Client: The target is a stress-response A/B barrel domain-containing protein from the Terrabacteria group.

Target sequence: MITSILRLQFKDGVNEAEIQRVLSIIERTAKAESVAFYSIGRYFGDPQEGFTHAYCVGIPDLTALDRYFREPAHREGDFQFIPLLAKLSQMTVLDDPDPDMLVKIAACRNAAVDPEWMALFDRIGKTDQA

Starting minibinder: SLKEKFEFFYNSLSKTSKVKPDKITYITKNGKERELTVYYFSNGRTLVVIRDEDDDVIAVMVAE

Modelled complex:
């Protein structure tokens, strides 16, 4: 099982209705056939970190992970919600003893995630002109 | 506290699923041991809890 956990902080000015729309977008992605379990909602941790929401997806293996990255709803959803984030944290939790699993996960991601999609993540936290 | 938030959400869910909770032990980049627990409930909701090496609750995720 590959469990991916993402913690979210929204930009200033993002209201509750927009946040609820983001959670719905993420849920659509998390309902992919490749996902064995998911959880999406409020996050409570160290208040100094500033994260307010989080989601996780449990993905059975690398074959399922490849399908997860190639779901059109996944890419489309990220283009809609990632621009609303001030901060994003990603963590991978593994129960597989394979010492190369993180390298294989990265290879799977790099094969499916195009440069435009990667650029969304590179721009997180950039100041908007206001 | 985070323990109180965990207890509040755990107790406020109307029914516990018969599915055993998933537990995953892992090591952070700083070498600290953590435990992630996923609780499953009969209404399809989940509760995710992270505990540190002293078994203290350090994070809670609540499905909406």
């Amino acid at each position: 099982m590959i469990t991916s956990i993402l913690r979210l902080q929204f930009k200033d000015g993002v209201n509750e209705a927009e946040i609820q729309r983001v959670l719905s977008i993420i849920e659509r992605t998390a309902k992919a056939e490749s996902v064995a379990f998911y959880s999406i909602g409020r996050y409570f941790g160290d208040p100094q970190e500033g994260f307010t929401h989080a989601y996780c997806v449990g993905i059975p293996d690398l074959t399922a992970l490849d399908r997860y990255f190639r779901e059109p709803a996944h890419r489309e959803g990220d283009f809609q919600f990632i621009p609303l984030l001030a901060k994003l944290s990603q963590m991978t939790v593994l129960d597989d003893p394979d010492p190369d699993m993180l390298v294989k996960i990265a290879a799977c991601r790099n094969a499916a995630v195009d440069p435009e999609w990667m650029a969304l993540f590179d721009r997180i936290g950039k100041t908007d002109q206001a | 506290s985070l323990k109180e938030k965990f207890e509040f959400f755990y107790n406020s869910l109307s029914k516990t699923s018969k599915v055993k909770p998933d537990k995953i032990t892992y090591i952070t980049k700083n070498g600290k041991e953590r435990e992630l627990t996923v609780y499953y409930f009969s209404n399809g909701r989940t509760l995710v809890v992270i505990r540190d090496e002293d078994d203290d609750v350090i994070a809670v995720m609540v499905a909406e």

All structures and binding outcomes here are computed, and none has been checked by experiment.

The first round is A63S, in the binder's C-terminal loop, where alanine grazes target S39 and I40. What happens?

Consultant: Predicted affinity rises, and the variant becomes the parent sequence. Serine also brushes target G41, while binder E64 loses its backbone hydrogen bond to target I40. These contacts don't explain the gain.

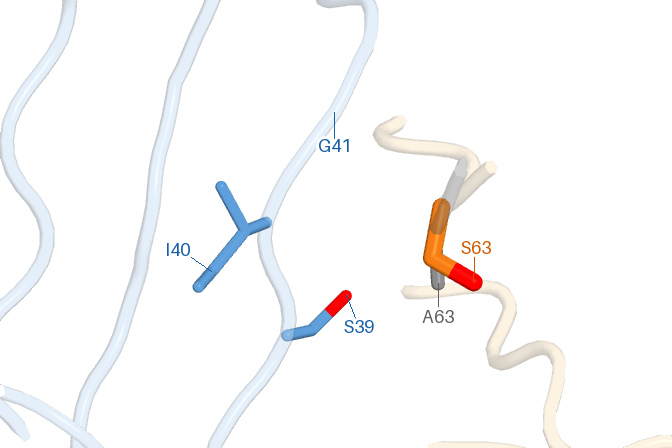
A63S beside target S39, I40 and G41, with the old side chain gray, the new one orange and target residues blue. Throughout, dashed lines are the polar contacts of just the one model drawn; only those that persist from model to model count as bonds in the text.

Client: What about K5R? This lysine in the binder's helix lies against target F44.

Consultant: It is predicted to bind worse, so lysine stays. Arginine keeps the charge and the F44 contact, but its broader tip may fit less comfortably.

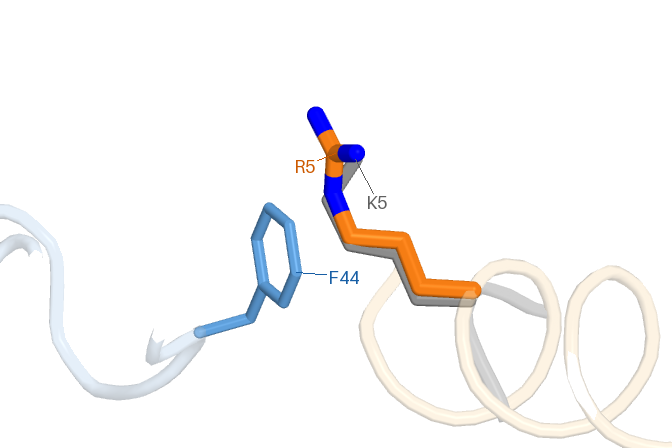
K5R beside target F44.

Client: Next is A59L, in the binder's fourth strand, where alanine meets target Y43.

Consultant: Predicted affinity falls sharply, and no reliable binding arrangement emerges. Leucine may be too bulky so close to where the binder and target backbones pair. A59 stays.

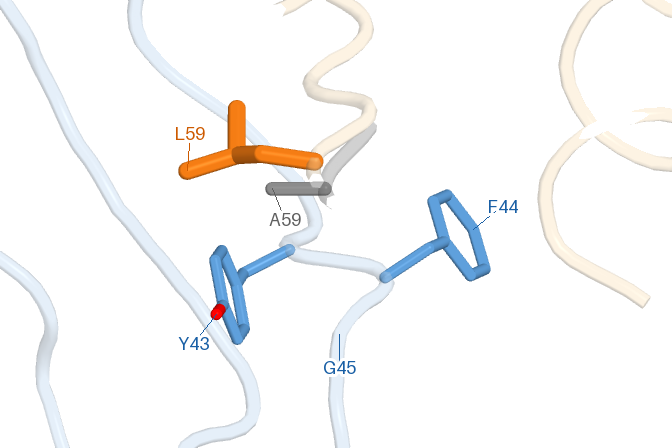
A59L near target Y43, F44 and G45.

Client: And V60L next door? The valine touches target F44, and their backbones are hydrogen-bonded.

Consultant: This variant is predicted to bind much worse and is set aside. Both interactions survive, and binder V62 now reaches F44 too, so the contacts offer no clear cause.

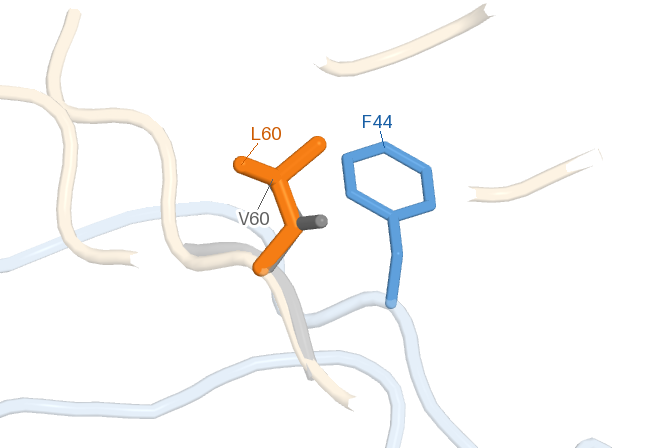
V60L beside target F44.

Client: E64D shortens the binder's last residue, which in the parent sequence only skims target Q20 and I40.

Consultant: Predicted affinity is lower, so glutamate remains. Aspartate keeps those faint contacts and adds one with target L23. The shorter side chain may place the charge less favorably.

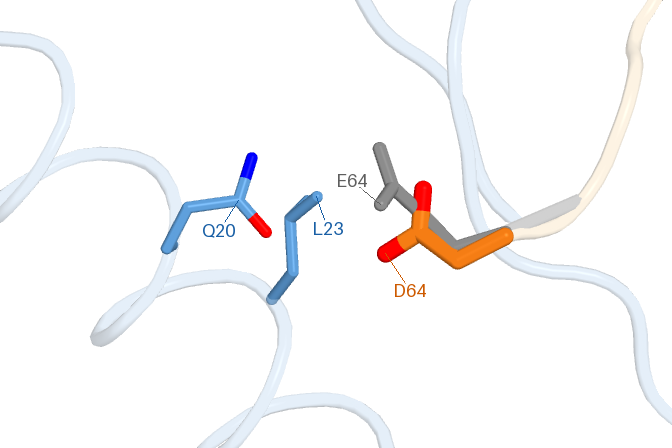
E64D near target Q20 and L23.

Client: How do V38A and Y40S fare together? Both positions are in the binder's second strand and rest against target F37.

Consultant: The pair brings a large drop in predicted affinity and is discarded. Neither new residue holds a steady target contact, although binder K29 picks up target Q129. Removing both side chains from F37 probably costs hydrophobic burial, but this round cannot apportion the loss.

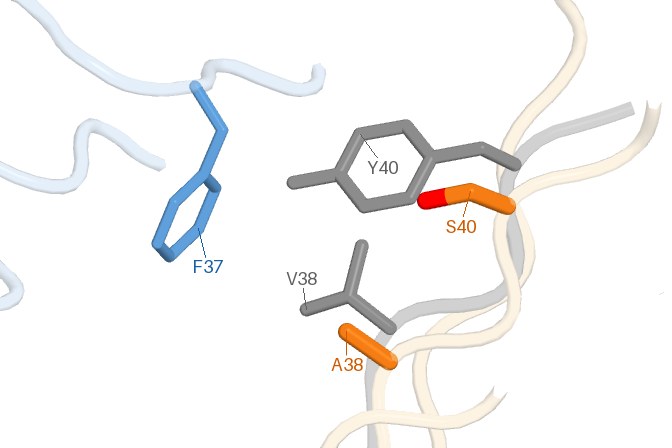
V38A and Y40S beside target F37.

Client: In the binder's first strand, Y26 sits against target V93. What does Y26I do?

Consultant: It is predicted to bind far worse, and its placement on the target becomes uncertain. Isoleucine is hydrophobic, but probably lacks the reach and flat face of the ring. Tyrosine stays.

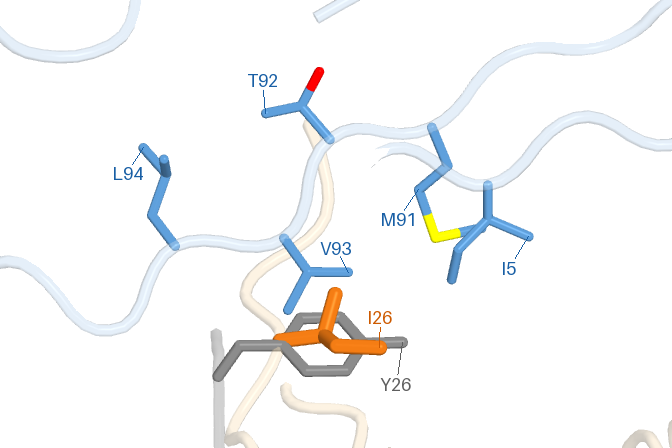
Y26I near target I5, M91 and V93.

Client: Back in the helix, binder L2 contacts target F44 and G45. How about L2V?

Consultant: Predicted affinity falls, so leucine is kept. Valine touches the same two residues, but it may cover them less fully, and its branching near the backbone suits a helix less well.

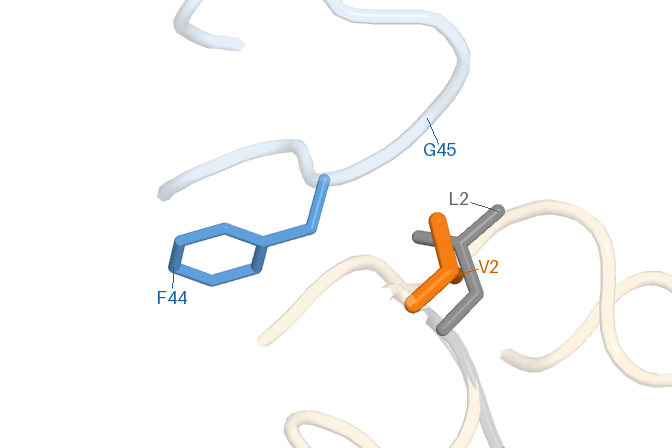
L2V beside target F44 and G45.

Client: Now I50L comes with V60L. Binder I50, in the third strand, lightly touches target I5 and M91, while V60 pairs with target F44.

Consultant: Predicted affinity is much lower, and neither mutation is adopted. L50 has no lasting target contact, while L60 keeps both interactions with F44. V60L alone already gives a large predicted loss, so the effect of I50L is unclear.

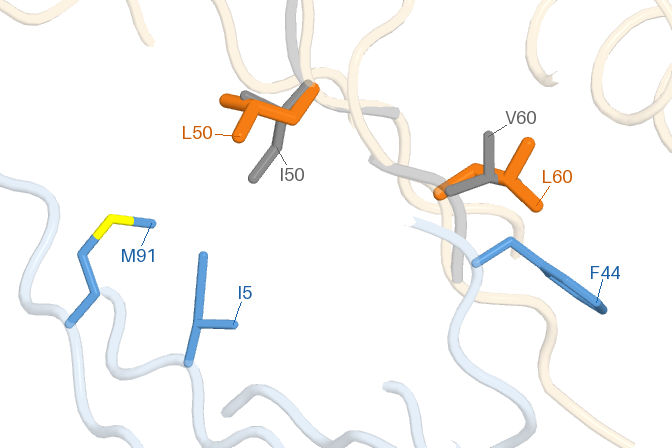
I50L and V60L with target I5, F44 and M91.

Client: What if I50, with its faint hold on target I5 and M91, takes a larger side chain through I50F?

Consultant: The design is predicted to bind worse, so isoleucine stays. The ring does settle against both residues, but binder L36 loses its contact with target I5. Phenylalanine may simply be displacing a useful neighbor.

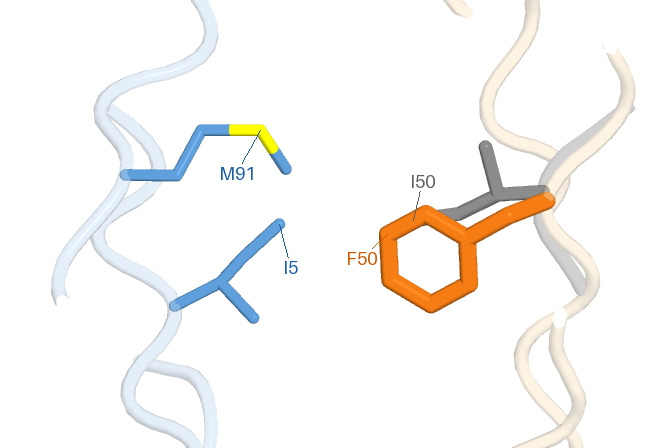
I50F beside target I5 and M91.

Client: The next round combines F9W and A59L. Binder F9 leans on target F44 from the helix, and A59 meets target Y43.

Consultant: Predicted affinity falls steeply, and both are dropped. Tryptophan only grazes F44, L59 touches Y43, and binder L36 gains target V93. Since A59L does badly alone, the loss cannot be pinned on F9W.

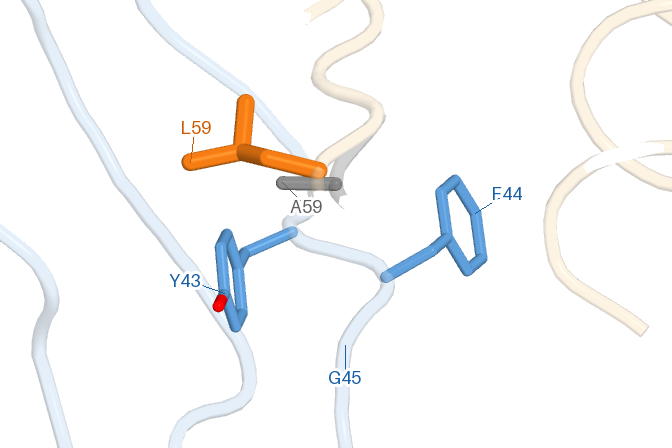
A59L near target Y43, F44 and G45.

Client: And I24T with Y26I? Both original residues contact target V93 from the binder's first strand.

Consultant: This pair is predicted to bind much worse, with no dependable placement, and is left behind. Threonine brings polarity to a hydrophobic contact, but Y26I alone has a similar effect, so we learn little about I24T.

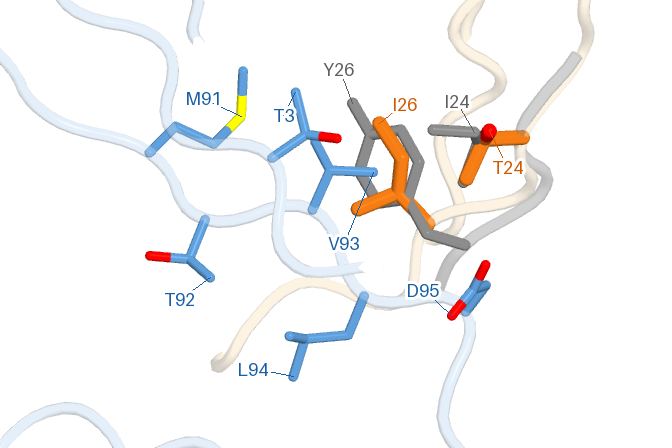
I24T and Y26I near target T3, M91 and V93.

Client: L2E puts a charge where the binder's leucine covers target F44 and G45. What is the result?

Consultant: Predicted affinity is far lower, so L2 remains. Glutamate keeps G45 but loses F44. Together with L2V, this suggests that the position needs a hydrophobic side chain long enough to cover the ring.

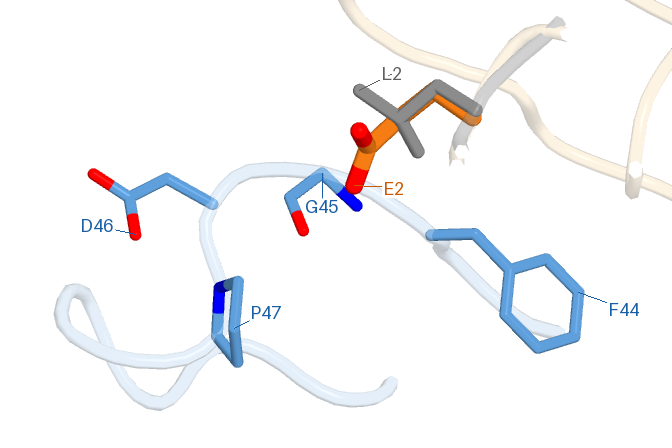
L2E near target F44, G45 and D46.

Client: What about Y26W plus T46W? Binder Y26 contacts target V93, and T46, in the third strand, hydrogen-bonds to target S39.

Consultant: Predicted affinity drops heavily, and the complex has no trustworthy arrangement. Two large rings may overcrowd the interface, and the threonine hydroxyl is gone, but their effects cannot be separated here. Neither is kept.

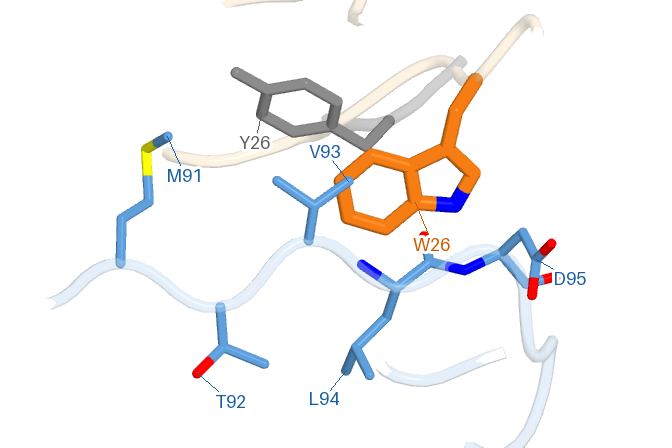
Y26W near target M91, V93 and L94, with the variant overlaid on the parent's pose.

Client: Now V60L is paired with M61I in the binder's fourth strand. V60 pairs with target F44, and M61 reaches target Y43, A54, Y55 and C56.

Consultant: The combination is predicted to bind better and becomes the parent sequence. L60 keeps the backbone bond and contact with F44, which binder V62 also touches. I61 sits against target G41 and A54, a smaller footprint than methionine's. Isoleucine favors strands and may seat this one so that leucine fits. Given V60L's earlier results, its effect seems to depend on context, though M61I is not tested alone.

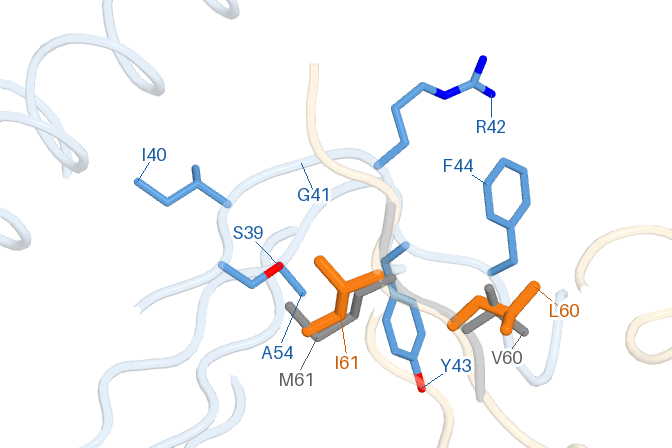
V60L and M61I with target G41, F44 and A54.

Client: What does L60D do to the binder position that now lies against target F44 and bonds to its backbone?

Consultant: It is predicted to bind far worse, with no convincing docked arrangement, so L60 stays. Aspartate could in principle make the same backbone bond, but it is a poor strand former and probably a poor partner for the nonpolar ring.

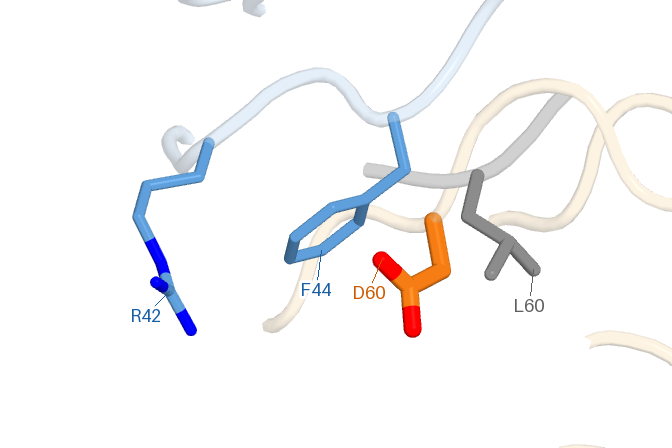
L60D near target R42 and F44.

Client: Next is Y40S by itself, replacing the binder tyrosine that rests on target F37.

Consultant: Predicted affinity is higher, and this is the new parent sequence. Serine makes no steady target contact, so the contacts don't account for the gain. Binder V38 still covers F37, which points to V38A as the likelier problem in the earlier pair, although the parent sequence has changed since then.

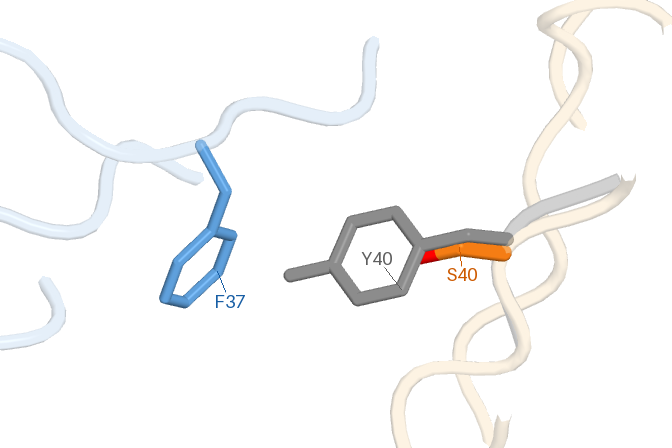
Y40S beside target F37.

Client: And T46W alone, replacing the binder threonine that hydrogen-bonds to target S39?

Consultant: Predicted affinity falls a long way, so threonine stays. Tryptophan spreads over target F37, Y38 and S39, but the hydrogen bond disappears. Binder I61 shifts from target G41 to S39 and I40, and binder L2 loses target G45. The ring probably pushes the binder out of its preferred position.

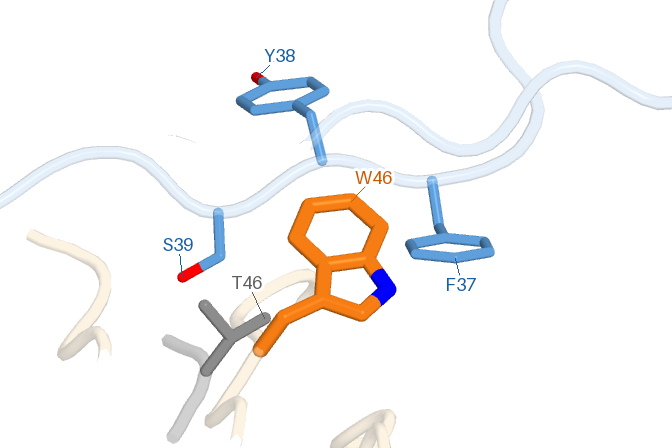
T46W beside target F37, Y38 and S39.

Client: Which design comes out best overall?

Consultant: The one carrying Y40S, V60L, M61I and A63S. It is predicted to bind far better than the starting design, and its interface is modelled with confidence.

Final sequence: SLKEKFEFFYNSLSKTSKVKPDKITYITKNGKERELTVYSFSNGRTLVVIRDEDDDVIALIVSE

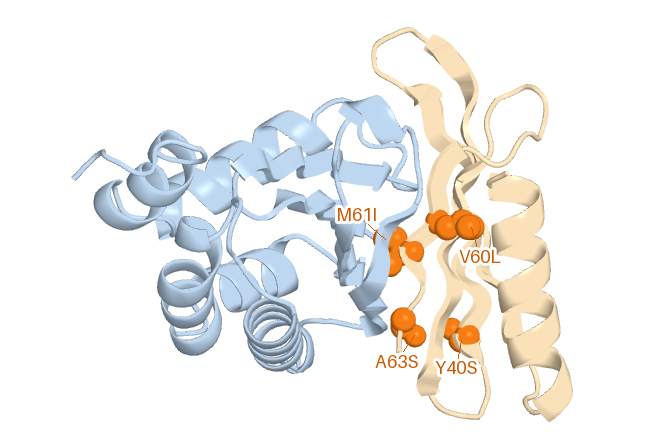
The final complex, with the target pale blue, the binder pale orange and the side chains that differ from the start as orange spheres.

Client: So what does this target want from a binder?

Consultant: The predictions favor a binder strand that pairs with the target's backbone, through L60 to target F44 and V62 to target R42. Those two side chains surround F44 along with binder L2 and K5. Leucine is preferred at position 2, lysine at 5, and a small alanine at 59 beside target Y43. Leucine at 60 is favored only in the variants with isoleucine at 61.

Elsewhere, they favor tyrosine at binder position 26, which joins I24 on target V93 and also reaches M91. Binder L36 and V38 supply hydrophobic cover for target I5 and F37, while the small, polar T46 bonds to target S39. Serine suits binder positions 40 and 63, and glutamate is preferred to aspartate at 64.

The predictions argue against acidic residues at binder positions 2 and 60, extra bulk at 46, 50 and 59, and stripping both binder side chains from target F37. Added contacts can accompany lower predicted affinity, so the favored side chains appear to be those that fit without disturbing their neighbors.